The target is an excisionase family DNA binding protein from Actinomycetes.

Target sequence: MSAPSITRTDEQSHTLLTVEQAARRLSLGRTTMFQLIKTGAVVSVRIGRARRVPVEALDAYVEELTGKHAA

Starting nanobody, numbered sequentially along the chain: EVQLVESGGGLVQPGGSLTLSCAASGFTFSDNYMAWYRQAPGKKRELVAGILLGSFSVYMDSVKGRFTISRDNAKNSVYLQMNSLRAEDTAVYYCAAANITTRVRGGNYQYWGQGTLVTVSS

The predicted pose of the binder on its target:
């Protein structure tokens, strides 16, 4: 269940990063992170006028590049 | 037009080291995710290491601590430093590239080199 609720008990972060913070986490430029968001490679949400990136979205992006294709 | 040319492969004894290089041309190198794959006889091609546009990198478990991927955007090159080599590292190693915004699923990169053979044998 990936409901948007935040009642999960695991210590995985429901942390919402700014676009700048998300870019730094992957050692990318801000413009590159916006491109990833625009294309849907990295999922984001809007909170008011602000765009935020769930940490889980960054983890999913990395897994797609590296872990999911190891069959 | 797009070319990825691997070099640095060869015969090495167990415990030895090699540095693989991949020279890229024909596309904007700094916009591309780079990876090394390998394929041993009779096996599926597998990811060895990948590196995003800067220093963020990932490794398959069996090579962590032994292999290091790096890139030099000024030279349009990506490298794989391989230390403590083992017989099971014997394979053809391929350089691969994809634009950072392209979904890369199942090893389906946009560009591939022809490969360089690494043989680890006593």

All structures and outcomes here are computed predictions, and none has been tested by experiment.

The first variant makes two swaps in the binder: Leu53Trp in CDR2 and Val104Leu in CDR3. Leu53 rests against the target's Leu28, and Val104 against its Leu65. The result is a large predicted loss, so the starting design remains the reference. No reliable pose emerges. Extra bulk may be the trouble, at either site.

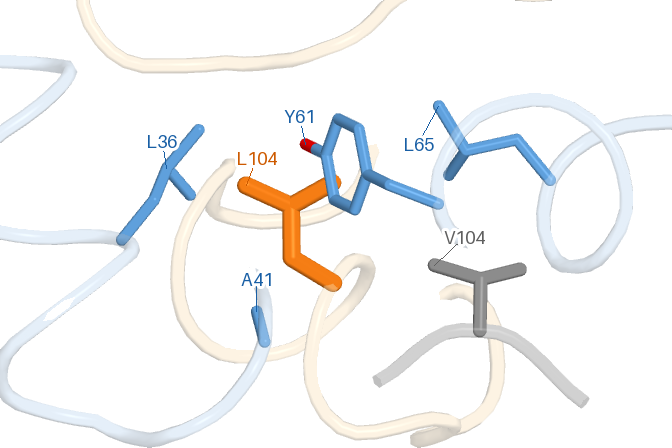
Val104Leu laid onto the reference pose, with the old side chain gray, the new one orange, and target Leu36, Ala41, Tyr61 and Leu65 blue. Dashes in these pictures mark polar contacts in a single prediction; a bond that most other predictions lack is treated as absent in the text.

Next come Phe56Leu in CDR2 and Thr101Trp and Arg103Met in CDR3. On the target, Phe56 touches Leu26 and Val62, Thr101 meets Thr39, and Arg103 contacts Ala41 and forms a salt bridge with Glu64. Again the predicted loss is large. Without a dependable model of the complex, no single swap can be blamed.

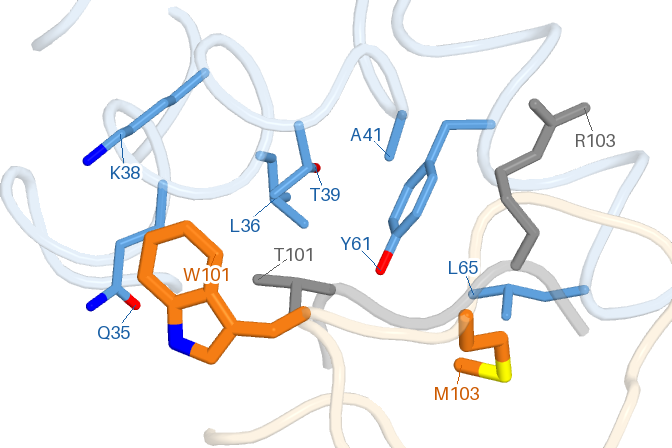
Thr101Trp and Arg103Met laid onto the reference pose, near target Gln35, Thr39 and Ala41.

Tyr33Trp changes a CDR1 residue that lies against target Leu65. It brings a large predicted gain and becomes the reference. Trp33 reaches both Leu65 and Thr66, suggesting that its broader ring covers this stretch of helix better. Binder Tyr109 also settles against Leu65, while Ile100 and Arg103 lose their respective contacts with target Thr32 and Ala41.

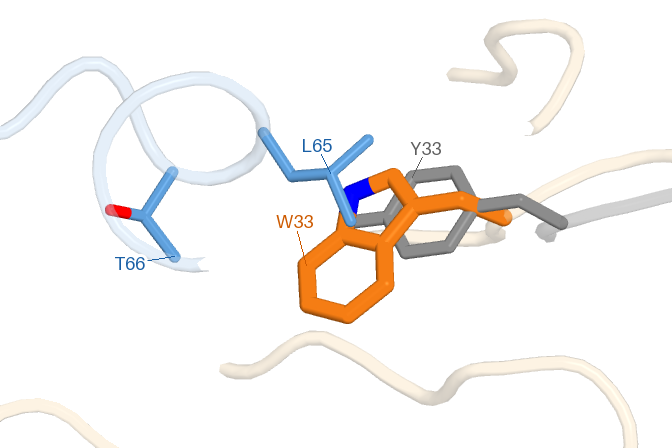
Tyr33Trp beside target Leu65 and Thr66.

Arg103Pro replaces an arginine that now leans on target Glu64 and pairs with its charge. The prediction is essentially unchanged, and the swap is not kept. Proline contacts target Ala41 and Glu64, so close packing may make up for the missing salt bridge.

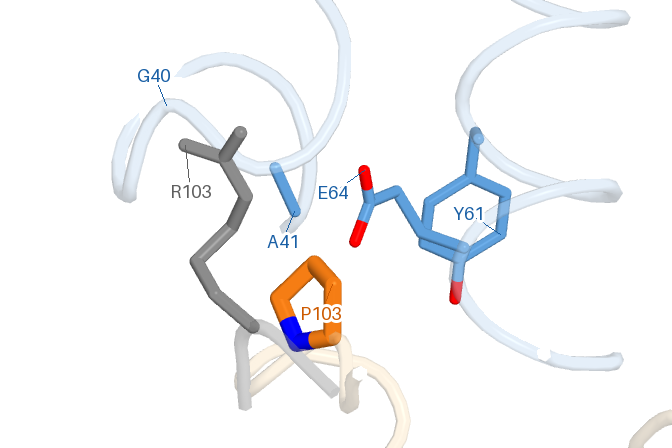
Arg103Pro near target Gly40, Ala41, Tyr61 and Glu64.

Tyr109Phe removes the hydroxyl from a CDR3 tyrosine that touches target Leu65 and hydrogen bonds to its backbone. A large predicted loss follows. The ring still meets Leu65, but the hydrogen bond is gone. That bond probably helps anchor the loop, and a new one between binder Trp33 and target Tyr61 does not compensate.

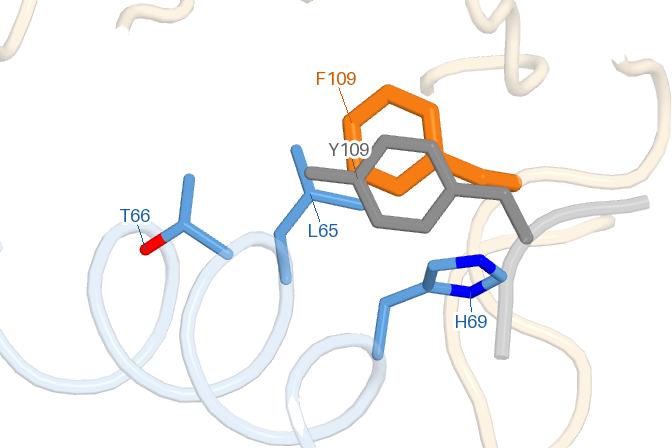
Tyr109Phe beside target Leu65, Thr66 and His69.

Trp33Phe, Arg103Pro and Val104Pro arrive together. In the reference, Trp33 covers target Leu65 and Thr66, Arg103 pairs with Glu64, and Val104 only grazes Glu64 and Leu65. The combination yields a predicted gain and is carried forward. Phe33 keeps the Leu65 contact, Pro103 lies against target Tyr61, Glu64 and Leu65, and Pro104 also meets Leu65, though binder Tyr109 stops packing there. Adjacent prolines may stiffen CDR3 in a shape that fits this helix, but the credit belongs to the set.

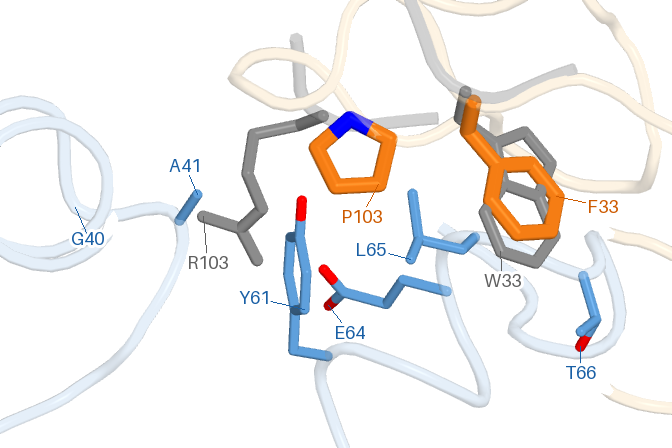
Arg103Pro and Trp33Phe near target Tyr61, Glu64, Leu65 and Thr66.

Gly107Asp adds a charge where CDR3 skims target Gly67. Predicted binding holds level, and the reference stands. Aspartate makes the same faint contact, probably too peripheral to matter.

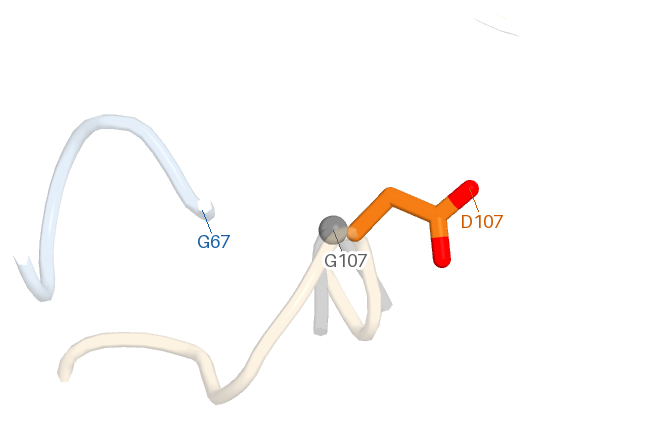
Gly107Asp beside target Gly67.

The next variant combines Val58Trp in CDR2 with Tyr109Gln. Val58 brushes target Val62 and Thr66, and Tyr109 bonds to the backbone of target Leu65. This time there is a predicted loss. Glutamine preserves the hydrogen bond, while tryptophan merely grazes target His69. The big ring seems to find little useful surface, though the contacts do not clearly explain the decline.

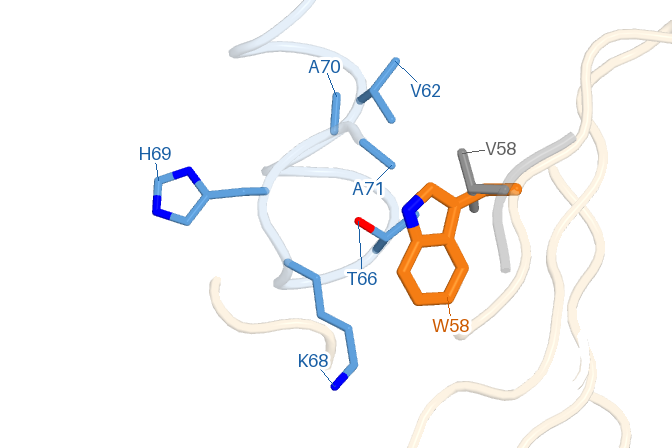
Val58Trp near target Val62, Thr66 and His69.

Gly54Leu in CDR2 comes with Ile100Leu and Gly106His in CDR3. The glycines lightly touch target Ser27 and Gly67, respectively, while Ile100 contacts target Leu36 and bonds through its backbone to Tyr61. Together they produce a large predicted loss. The backbone bond survives, but the Leu36 contact disappears, as does the one between binder Thr101 and target Thr39. Leucine's different branching may fit less well, and replacing the glycines may strain the loops without adding contact.

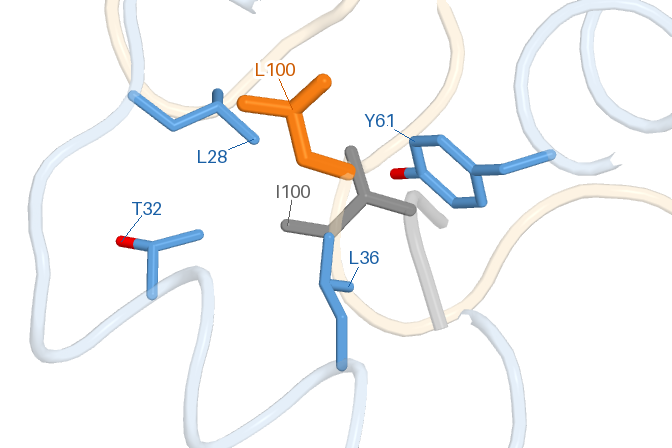
Ile100Leu among target Leu28, Thr32, Leu36 and Tyr61.

Leu52Trp and Pro103Ile alter a CDR2 leucine resting on target Leu26 and Leu28, and the proline against target Tyr61, Glu64 and Leu65. The predicted loss is large. Trp52 hydrogen bonds to target Tyr61 and spreads over Tyr61, Val62, Leu65 and Thr66, while Ile103 meets Ala41 and Glu64. New contacts need not mean a better fit: leaving the target's two leucines, or losing proline's rigidity, may cost more than they return.

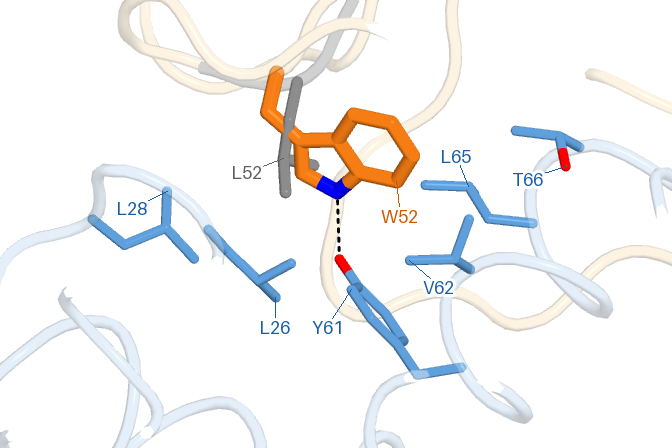
Leu52Trp among target Leu26, Leu28, Tyr61, Val62, Leu65 and Thr66.

Leu52Asp, Leu53Asn and Ile100Met follow. The two leucines cover target Leu26 and Leu28 between them, and Ile100 engages Leu36 and Tyr61. This variant suffers a large predicted loss and cannot be placed reliably on the target. A likely reason is the cost of burying charged and polar groups against a greasy patch.

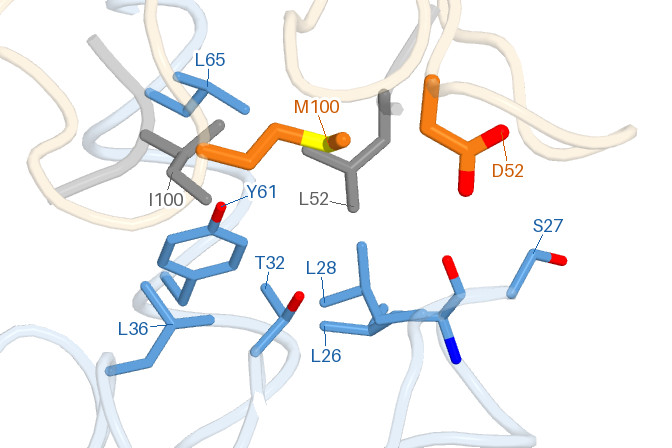
Ile100Met and Leu52Asp near target Leu26, Leu28, Leu36 and Tyr61.

Another trio is Phe56Leu, Ile100Tyr and Tyr109Trp. On the target, Phe56 touches Leu26 and Val62, Ile100 holds Leu36 and Tyr61, and Tyr109 bonds to Leu65. The outcome is a predicted loss, with a shifted pose. Leu56 retains only Leu26, Tyr100 moves to target Thr32 and Gln35, and Trp109 hardly reaches Leu65. Binder Phe33 also leaves Leu65. Losing the hydrogen bonds at positions 100 and 109 plausibly contributes.

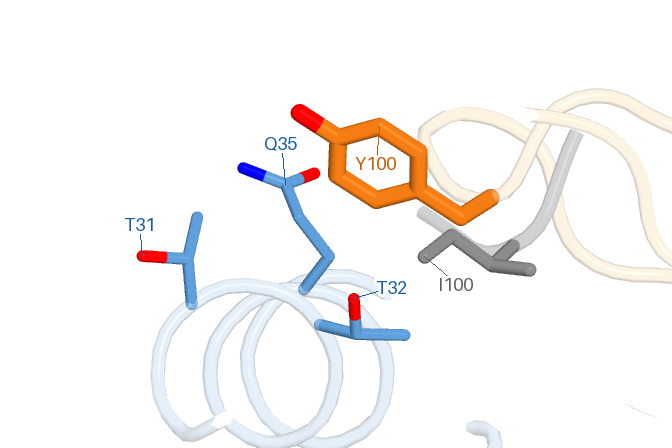
Ile100Tyr near target Thr31, Thr32 and Gln35, with the old binder laid onto the new pose.

Thr101Leu and Pro103Arg change the threonine against target Gln35 and Thr39 and the proline against Tyr61, Glu64 and Leu65. A predicted loss results. Leu101 trades Thr39 for target Leu36, and Arg103 only skims Thr39 and Gly40, without regaining its earlier salt bridge. Giving up the proline's packing may be the greater cost.

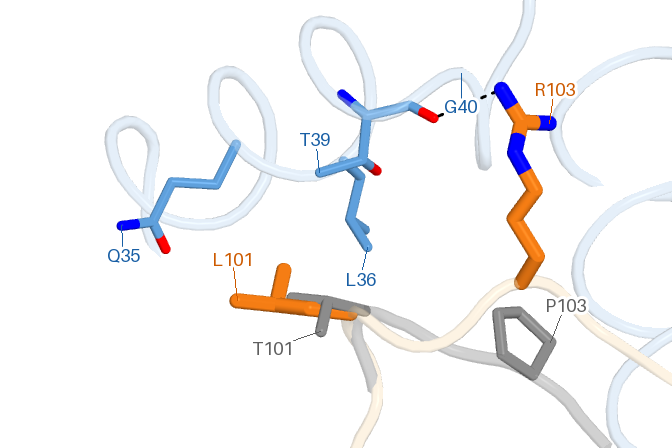
Pro103Arg and Thr101Leu near target Gln35, Leu36, Thr39 and Gly40, with the old binder laid onto the new pose.

Gly54Pro acts alone on the CDR2 glycine that brushes target Ser27. It causes a large predicted loss, leaving no trustworthy pose. Since the variant with leucine here also fared poorly, the loop may need a backbone shape that glycine adopts most easily.

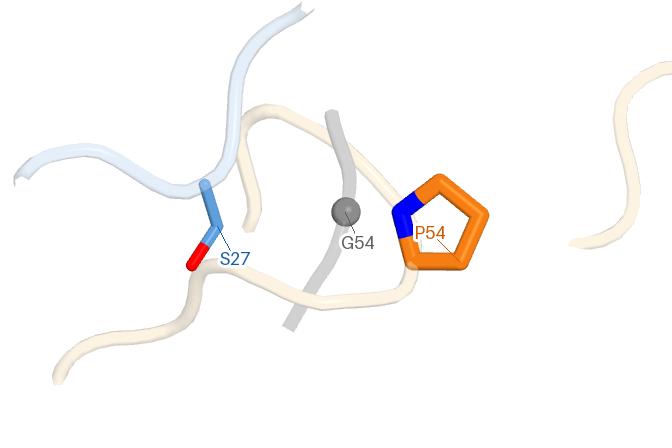
Gly54Pro beside target Ser27.

Leu53Pro and Thr101Tyr replace the leucine on target Leu28 and the threonine on target Gln35 and Thr39. The pair delivers a predicted gain and becomes the reference. Pro53 keeps the Leu28 contact, Tyr101 stretches across target Thr32, Gln35, Leu36 and Thr39, and binder Pro103 picks up Ala41. A ring spanning successive helical turns is an appealing explanation, although neither swap is tested alone.

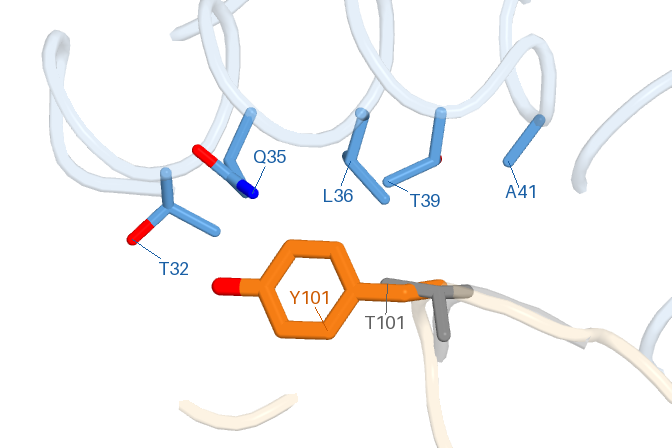
Thr101Tyr near target Thr32, Gln35, Leu36, Thr39 and Ala41.

Ile100Val and Tyr101Asn shrink two neighbors: Ile100, bonded through its backbone to target Tyr61, and Tyr101, lying along the helix from Thr32 to Thr39. The prediction shows a large loss. Valine keeps the bond, but asparagine makes only glancing contacts, probably because it is too small and polar to replace the ring.

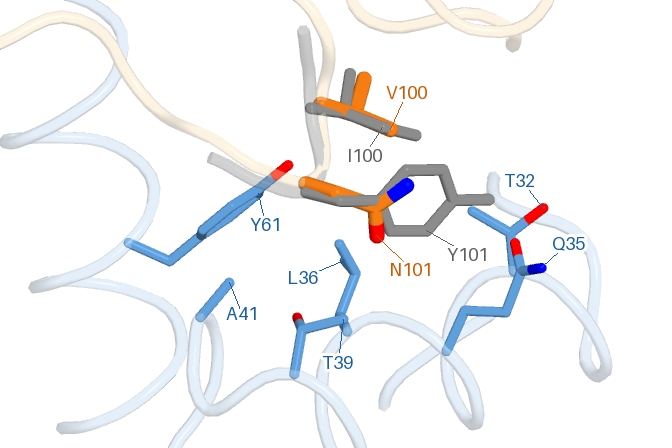
Tyr101Asn and Ile100Val near target Gln35, Leu36, Thr39 and Tyr61.

Asn32Tyr changes a CDR1 residue with no consistent target contact. Predicted binding stays about the same, and the reference keeps asparagine. Binder Tyr109 regains its packing against target Leu65, but the new tyrosine finds no lasting partner and seems to lie outside the interface.

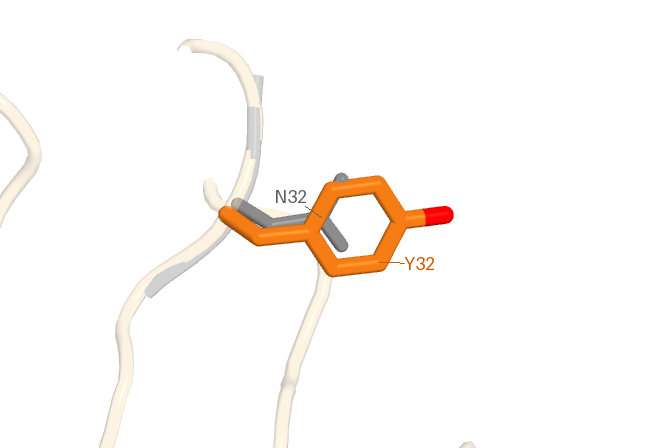
Asn32Tyr, with no target residue close enough to draw.

Phe33Leu, Tyr101Asp and Pro104Val are tried together. Phe33 and Pro104 both touch target Leu65, and Tyr101 covers Thr32, Gln35, Leu36 and Thr39. They bring a large predicted loss. Leu33 and Val104 still reach Leu65, and Asp101 hydrogen bonds to Gln35 but lets go of Thr32 and Leu36. Binder Pro103 also loses target Ala41, Tyr61 and Glu64, suggesting both reduced coverage and a disturbed loop.

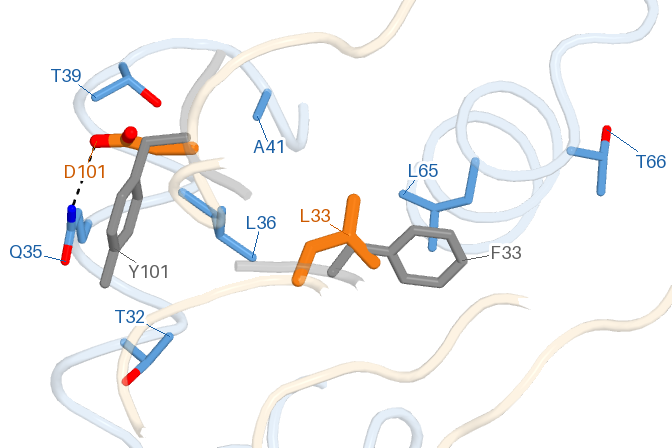
Tyr101Asp and Phe33Leu near target Gln35, Leu36, Thr39 and Leu65.

Ile100Val, Pro104Gly and Gly106Arg all fall in CDR3. Ile100 bonds to target Tyr61, Pro104 rests on Leu65, and Gly106 grazes Gly67. The variant shows a predicted loss. Val100 preserves the bond and Arg106 presses against Gly67, but Gly104 leaves Leu65 and binder Pro103 loses target Ala41. Glycine likely removes both a nonpolar contact and some stiffness.

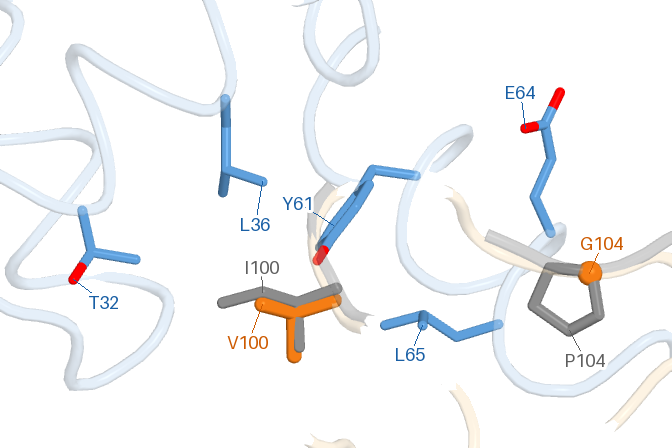
Ile100Val and Pro104Gly near target Leu36, Tyr61, Glu64 and Leu65.

The best design overall carries Tyr33Phe, Leu53Pro, Thr101Tyr, Arg103Pro and Val104Pro. It shows a large predicted gain over the start, with a confidently modelled interface.

Final sequence: EVQLVESGGGLVQPGGSLTLSCAASGFTFSDNFMAWYRQAPGKKRELVAGILPGSFSVYMDSVKGRFTISRDNAKNSVYLQMNSLRAEDTAVYYCAAANIYTPPRGGNYQYWGQGTLVTVSS

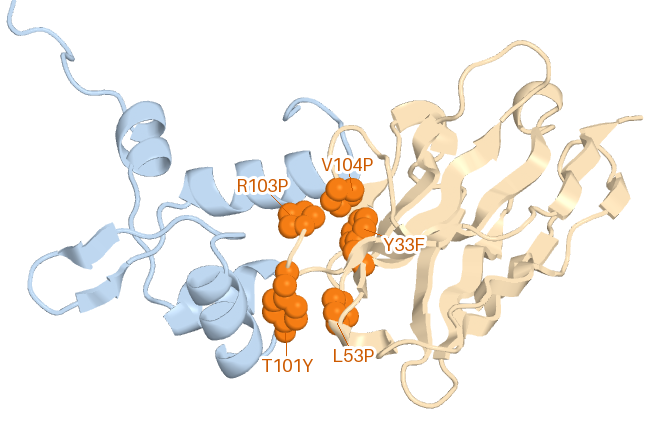
The final complex, with the target pale blue, the binder pale orange, and side chains that differ from the start as orange spheres.

The predictions favor a binder that covers this target's nonpolar patches and keeps its hydrogen bonds. Around target Tyr61 and Leu65, that means an aromatic ring at binder position 33 and prolines at 103 and 104, with framework Leu47 against Thr66. Binder Ile100 bonds through its backbone to Tyr61, and position 109 needs a donor for the backbone of Leu65, preferably tyrosine. Along the target helix from Thr32 to Thr39, the favored residue is a broad tyrosine at 101. Around target Leu26 and Leu28, the binder does best with nonpolar Leu52, Pro53 and Phe56, while its Ser55 hydrogen bonds to Ser27.

The predictions argue against replacing binder Gly54 or removing the hydroxyl of Tyr109. Variants with polar residues or tryptophan at 52 or 53, or with asparagine or aspartate at 101, also fare poorly, though each carries other swaps. Changes at the binder's peripheral positions 32 and 107 offer no predicted benefit.